Shaping a minibinder against CheW

A phenylalanine on a short helix marks this site on CheW, a chemotaxis protein from Moorena. Beside its ring lie strands bearing nonpolar side chains, with charged residues around the edges.

Target sequence, possibly one domain of the protein: MKNNLIYSQLNDTHLSPNHKATSFLKLVVFRIDSINFAFPIECVNKVINYTTVYSSGLNDIGIAHIDDHEIPIIDLHRRLFKSSKISTSNPARFLLIAQNTMGEGFGIPVLKTPNLIEVSVSDIRTLPESFRQADTLGIASHVAVIPQENLSLTVFLLDVNQLLPWVSQSAKRG

Starting binder: SLKLKTKAEALAMAEKLRPMLNEKLRLFRKVKNSGSGKNKEAYMVEIQKKIPDFYDDLDDLEDAAIAFQDEEVIDAYKAII

Computed backbone of the complex, before any changes:
């Protein structure tokens, strides 16, 4: 619920690029290979050391036991690119623990600790519908172009409700 | 500052930006048919590289739409966003 309100507010600002340039959002930014992704910090519970991930029977989802709970672990590289980069020679170091708008937790393996970056809301844009129709970008809702030293960092803002398939289907059964 | 100084320049920019969206869909279909994870990653890298210029160009078009108050330019801008 609260995370969905944040995304809704971002959509409103992109209809008027000139408004509220002083509004800021903190993004937890991480990389999958060479692609930058983020969640709003309000969606992120914590970053922990990688732990044993057990098979769920699904190709890109595993299960980890964290704080006496079973948390689904989403291999985002496999979800996006149909191969995993987590191996003995390139092991994941951390799990980014986040939650959807219904409060259900999930983890994403990452090779490096995520960065916290403050971004002006005016630098966050809704992805055009044609970009979102591509399977690879279908889980992203927005993009941020963040000024860094001499370069711009392009970051895809993930939709927390598109990562756990059973949540969306449960909500639609009514 | 206003980078697109005429209606013709603004409409030419809109025509530049519209195929960018369609070209991305065409390349995605080609990549999806190959089944290669490396091809999908290369596609994402190209999109990530082009997004800053795309939004810079879109901002120039928006500035022209605001400055000219021309219905055709405004409609062209709205068709992209």

All structures and outcomes here are unverified predictions from a structural model, not measurements.

That ring, the target's Phe131, initially meets the binder's Leu21 and Lys24 from helix 1 and Ile51 from helix 2. Each step is compared with the working design, the best so far. Substitutions are always in the binder, and the residues they contact belong to the target.

1. What does changing Lys32 to Leu in helix 1 do? It is predicted to weaken binding, and is dropped. The lysine only grazes the target's Asp135, yet with leucine the model cannot place the binder reliably. Positive charge near that acid may matter more than the slight contact suggests.

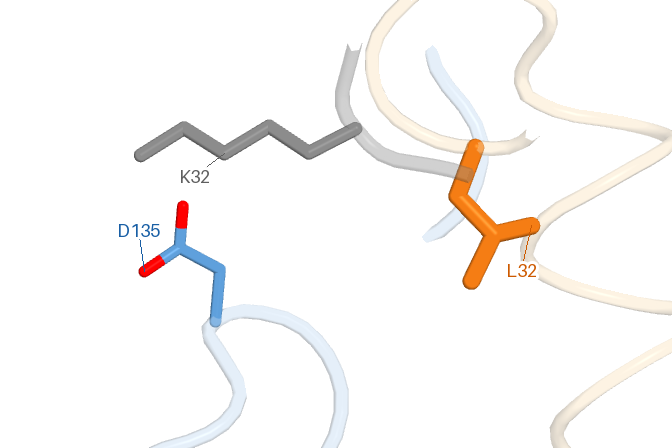
Lys32 to Leu near Asp135, overlaid on the earlier pose, with the old side chain gray, the new one orange and target residues blue. Throughout, dashed lines are the polar contacts of just the one model drawn; the description keeps to bonds found in a majority of the models.

2. How does Val45 to Ile fare in helix 2? It ranks about the same, so valine stays. Valine brushes the target's Ser34 and Ile35, while the longer isoleucine rests on Ser34. An extra methyl against a small polar residue probably buries little.

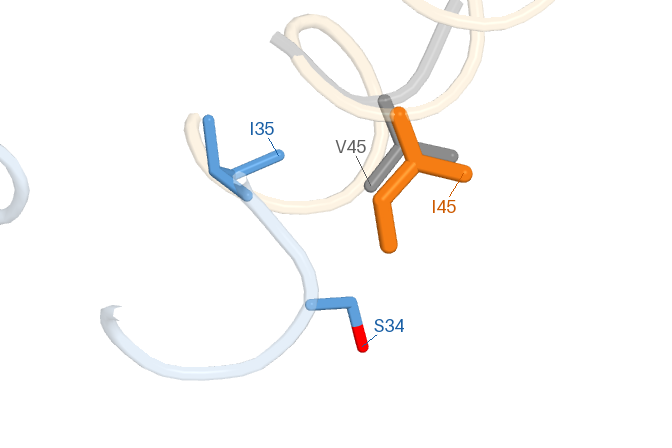
Val45 to Ile, with the target's Ser34 and Ile35.

3. What follows from Glu41 to Phe in helix 2? The substitution is predicted to be harmless but no help, and is not kept. Glutamate lies against Phe81 and the like-charged Asp33. Phenylalanine touches both, removes the repulsion and adds Ile35, but these apparent gains leave the ranking level.

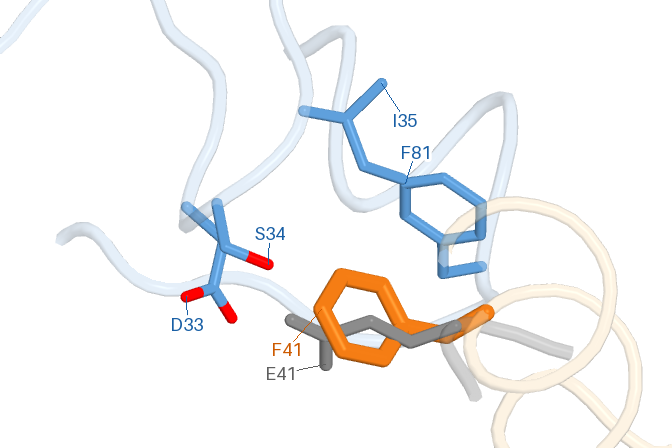
Glu41 to Phe among the target's Asp33, Ser34, Ile35 and Phe81.

4. Suppose Phe54 goes to Glu in helix 2? The design ranks worse, and phenylalanine stays. Its ring lies on Pro128, whereas glutamate yields no dependable pose. Proline pairs well with aromatic faces, which a carboxylate probably cannot imitate.

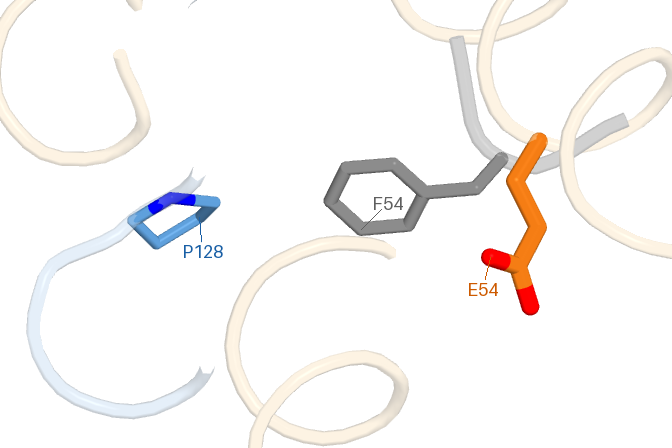
Phe54 to Glu beside the target's Pro128.

5. What about Leu21 to Val in helix 1 together with Asp59 to Glu in helix 2? The pair ties with the working design and is set aside. Valine gives up leucine's contact with Phe131 and merely skims Ser130. Glutamate turns the salt bridge with Arg125 into a glancing touch. The contacts do not explain why these losses cost nothing.

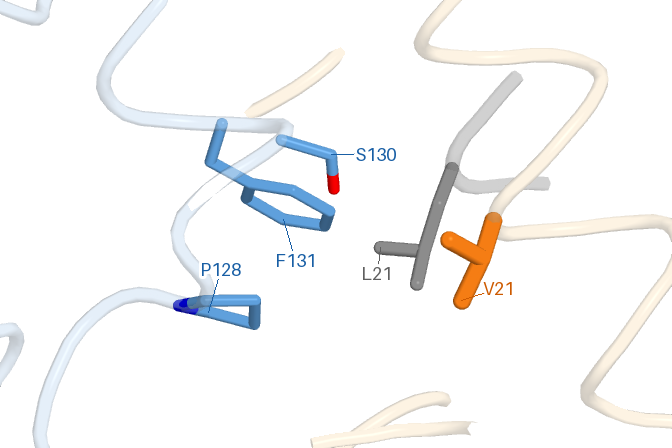
Leu21 to Val, with the target's Pro128, Ser130 and Phe131.

6. How do Leu25 to Met and Phe28 to Tyr perform together in helix 1? The ranking hardly moves, and neither is retained. Position 25 shifts from Ser130 to Ala134. Tyrosine keeps phenylalanine's contact with Ala134 but trades Asp135 for Thr136, to which it hydrogen-bonds. The exchanges may simply balance.

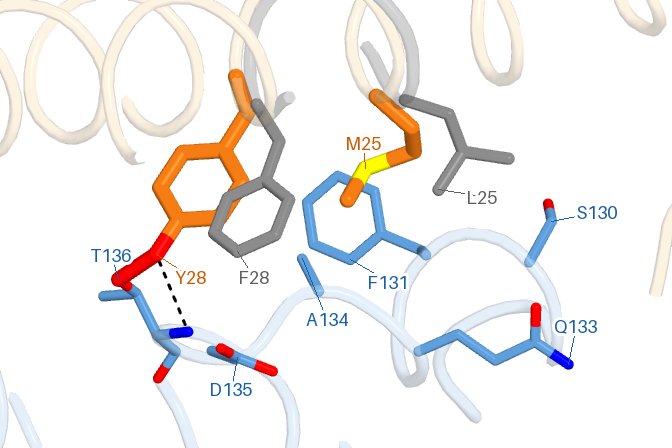
Phe28 to Tyr and Leu25 to Met, facing the target's Ser130, Phe131, Ala134, Asp135 and Thr136.

7. What happens with Asn33 to Arg in helix 1 plus Lys40 to Arg in helix 2? Together they are predicted to strengthen binding greatly, and both enter the working design. Position 33, previously without a steady partner, now grazes Lys82. Arg40 keeps lysine's contact with Phe81 and adds a hydrogen bond to the Leu80 backbone, though it remains near the positive Lys82. Elsewhere, the binder's Asn22 bonds to Ser130 and Leu25 reaches Phe131. Arginine's broad, hydrogen-donating tip may help seat the binder, but neither substitution can be credited alone.

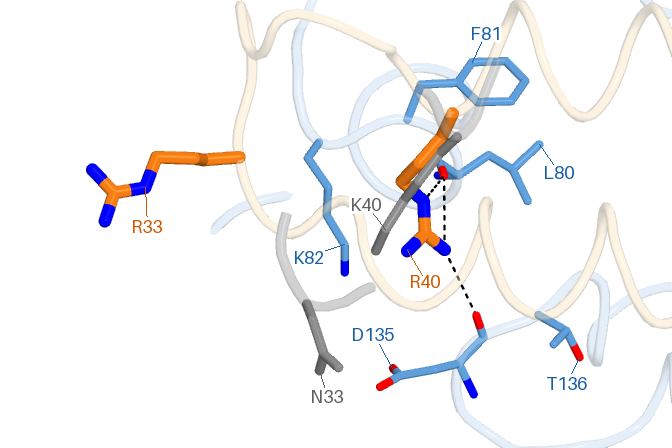
Lys40 to Arg and Asn33 to Arg, with the target's Leu80, Phe81, Lys82, Asp135 and Thr136.

8. Where does Ile47 to Phe in helix 2 lead? It ranks far worse and is discarded. Isoleucine sits against Phe131 in the working design, but with phenylalanine the docking becomes uncertain. A rigid ring may be too large for this space.

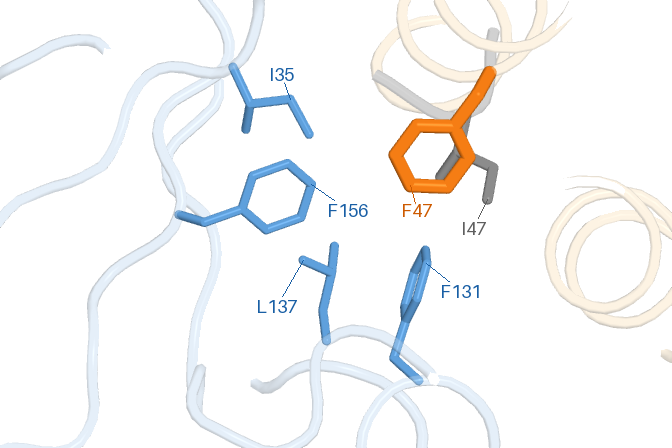
Ile47 to Phe among the target's Ile35, Phe131, Leu137 and Phe156.

9. What is the effect of Phe28 to Ser in helix 1 with Ile51 to Val in helix 2? The pair is far inferior by the score and is rejected. Valine preserves isoleucine's contacts with Val143 and Thr154. Serine loses the ring's hold on Phe81 and Thr136, and the binder's Arg29 leaves Asp135 and Thr136. Lost nonpolar bulk at 28 is the likelier cause, though it is not isolated.

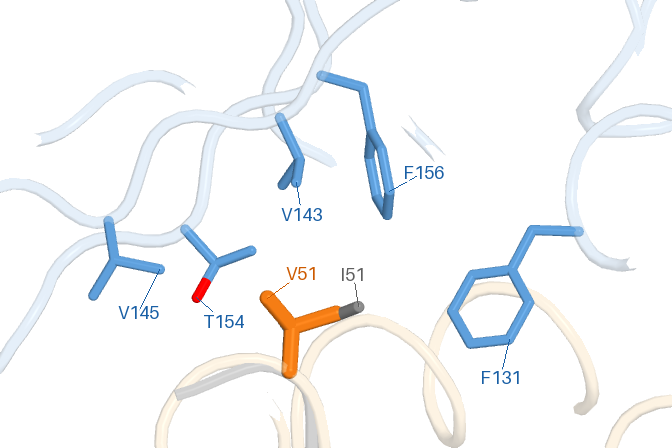
Ile51 to Val, with the target's Phe131, Val143, Val145, Thr154 and Phe156.

10. How does helix 2 take Met44 to Trp? The substitution is predicted to be very harmful, so methionine remains. Tryptophan keeps methionine's partners, Ile35, Leu137 and Phe156, adds Phe37, Leu80 and Phe81, and hydrogen-bonds to Thr136. However, helix 1 loses contacts with Ser130, Phe131 and Phe81. The bulky ring may gain its partners by dislodging its neighbors.

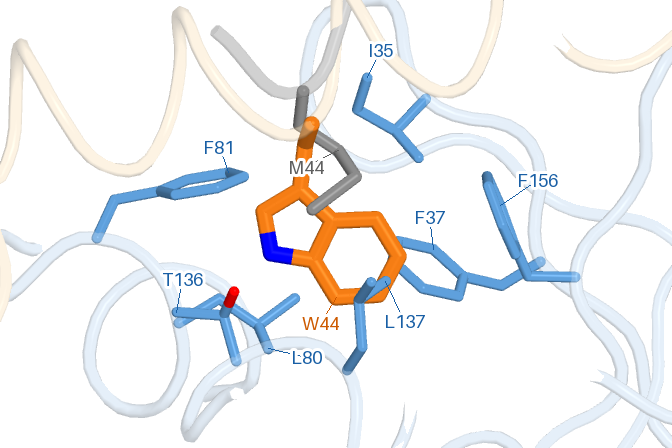
Met44 to Trp amid the target's Ile35, Phe37, Leu80, Phe81, Thr136, Leu137 and Phe156.

11. What comes of Asn22 to Ser in helix 1? Predicted binding weakens sharply, and asparagine is retained. It hydrogen-bonds to Ser130, while the serine variant has no trustworthy placement. Serine may be too short to make the bond in this arrangement.

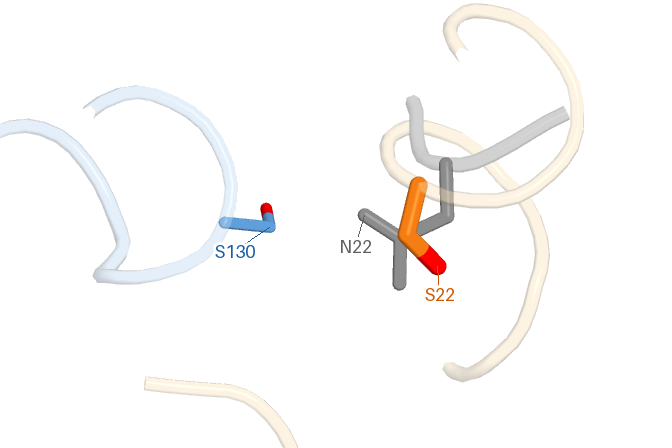
Asn22 to Ser near the target's Ser130, overlaid on the earlier pose.

12. And Asp59 to Gln in helix 2? It ranks much worse and is dropped. The salt bridge to Arg125 becomes a neutral hydrogen bond. The binder's Glu62 pairs with that arginine instead, while Asn22 and Leu25 lose their grip around Ser130. Since glutamate was tolerated in step 5, charge may matter more here than exact geometry.

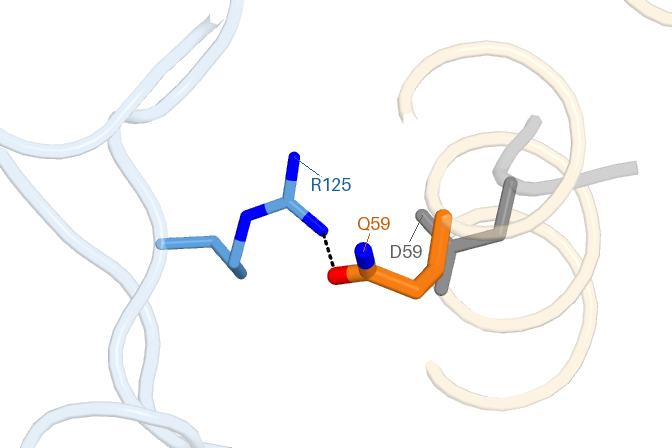
Asp59 to Gln opposite the target's Arg125.

13. What does Ile47 to Tyr do in helix 2? By the score it is greatly inferior, and isoleucine stays. The fit against Phe131 gives way to an unresolved pose. As with phenylalanine, ring size is the likely obstacle.

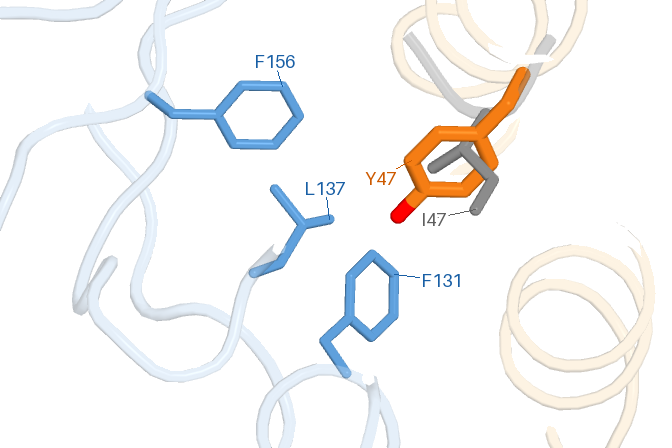
Ile47 to Tyr, with the target's Phe131, Leu137 and Phe156.

14. How does Ser34 to Asn fare in the binder's loop between helices 1 and 2? It ranks far worse and is not adopted. Serine lightly touches Lys82 and Ser83, and asparagine has no steady partner. The binder's Phe28 and Arg29 also lose contacts. Such a faint touch hardly explains the drop, so an altered loop shape may be responsible.

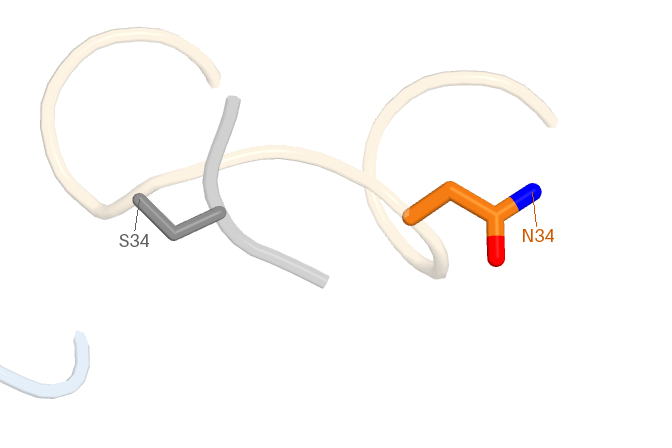
Ser34 to Asn, with the old binder overlaid on the new pose and no target residue near enough to draw.

15. What results from Lys32 to His in helix 1? A large loss of binding is predicted, so lysine stays. It now forms a salt bridge with Asp135, whereas histidine leaves the binder's placement in doubt. Like leucine, histidine is shorter and largely uncharged, suggesting that this position needs reach and positive charge.

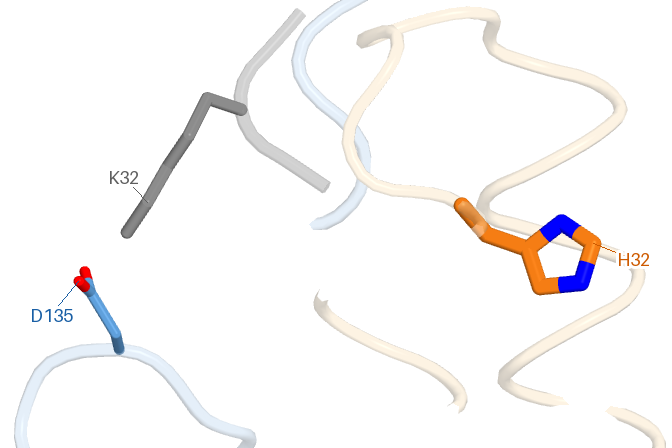
Lys32 to His near the target's Asp135, overlaid on the earlier pose.

16. What of Leu21 to Met in helix 1? The variant ranks far worse and is abandoned. Leucine rests on Phe131, but methionine gives no convincing pose. Valine lost that contact harmlessly in an earlier, paired substitution, so methionine's length or lack of branching may be the problem.

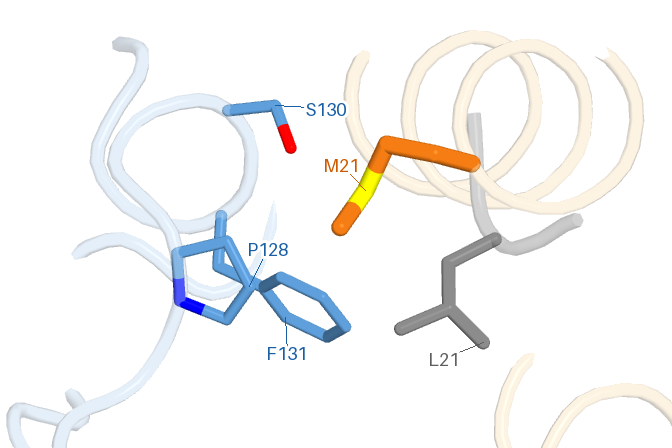
Leu21 to Met by the target's Pro128, Ser130 and Phe131, overlaid on the earlier pose.

17. How does Lys24 to Leu perform in helix 1? It is predicted to be helpful and joins the working design. Lysine has no steady partner by this stage, whereas leucine settles on Phe131, plausibly a better nonpolar match. The pose shifts, bringing the binder's Leu21 to Pro128 and Phe28 to Phe131 and Leu137. The hydrogen bonds from Asn22 to Ser130 and from Arg40 to Leu80 disappear, so neither seems essential in this arrangement.

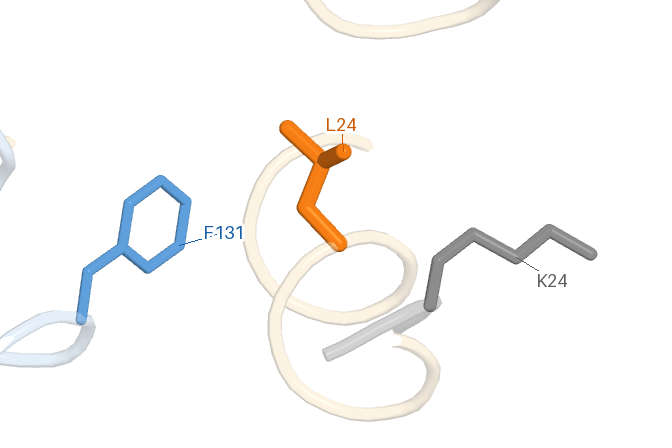
Lys24 to Leu beside the target's Phe131, with the old binder overlaid on the new pose.

18. What follows from Phe28 to Met in helix 1? The design ranks better, and methionine is kept. It retains the ring's contacts with Phe131, Thr136 and Leu137 but lets go of Phe156. The binder's Lys32 gains Leu80 and a hydrogen bond to the Thr136 backbone. A flexible chain may fit more easily while supplying the nonpolar bulk that serine lacks.

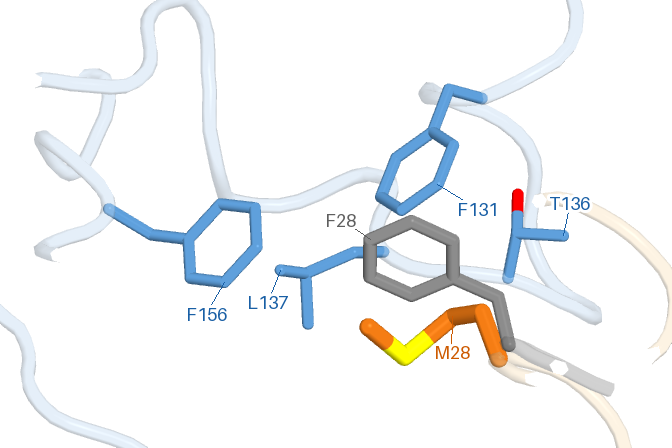
Phe28 to Met among the target's Phe131, Thr136, Leu137 and Phe156.

The best design combines Lys24 to Leu, Phe28 to Met, Asn33 to Arg and Lys40 to Arg. It ranks far better than the start, and its interface is predicted with confidence.

Final binder: SLKLKTKAEALAMAEKLRPMLNELLRLMRKVKRSGSGKNREAYMVEIQKKIPDFYDDLDDLEDAAIAFQDEEVIDAYKAII

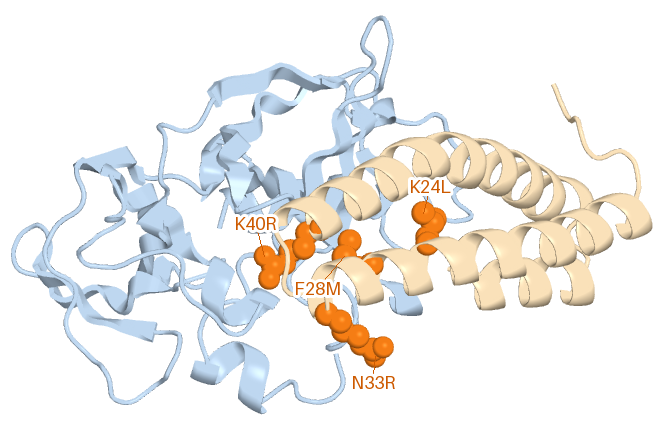
The final complex, with the target pale blue, the binder pale orange and side chains that differ from the start as orange spheres.

The predictions favor a nonpolar core of moderate bulk. The binder's Leu24, Leu25 and Met28 surround the target's Phe131, Met44 covers Ile35 and Phe156, and Leu21 and Phe54 meet Pro128. The binder's Tyr55 and Gln48 add backbone hydrogen bonds, though neither was varied.

Around that core, the model prefers long, positive side chains: Arg29 against the target's Asp135, Lys32 at the neighboring loop backbone, and Arg40, introduced with Arg33, against the target's Asp33 and Phe81. An acid at binder position 59 suits Arg125.

The predictions argue against tryptophan at binder position 44, aromatic rings at 47, glutamate at 54, methionine at 21 and loss of charge at 32 or 59. They also favor leaving the binder's Asn22 and Ser34 alone, and probably keeping nonpolar bulk at 28.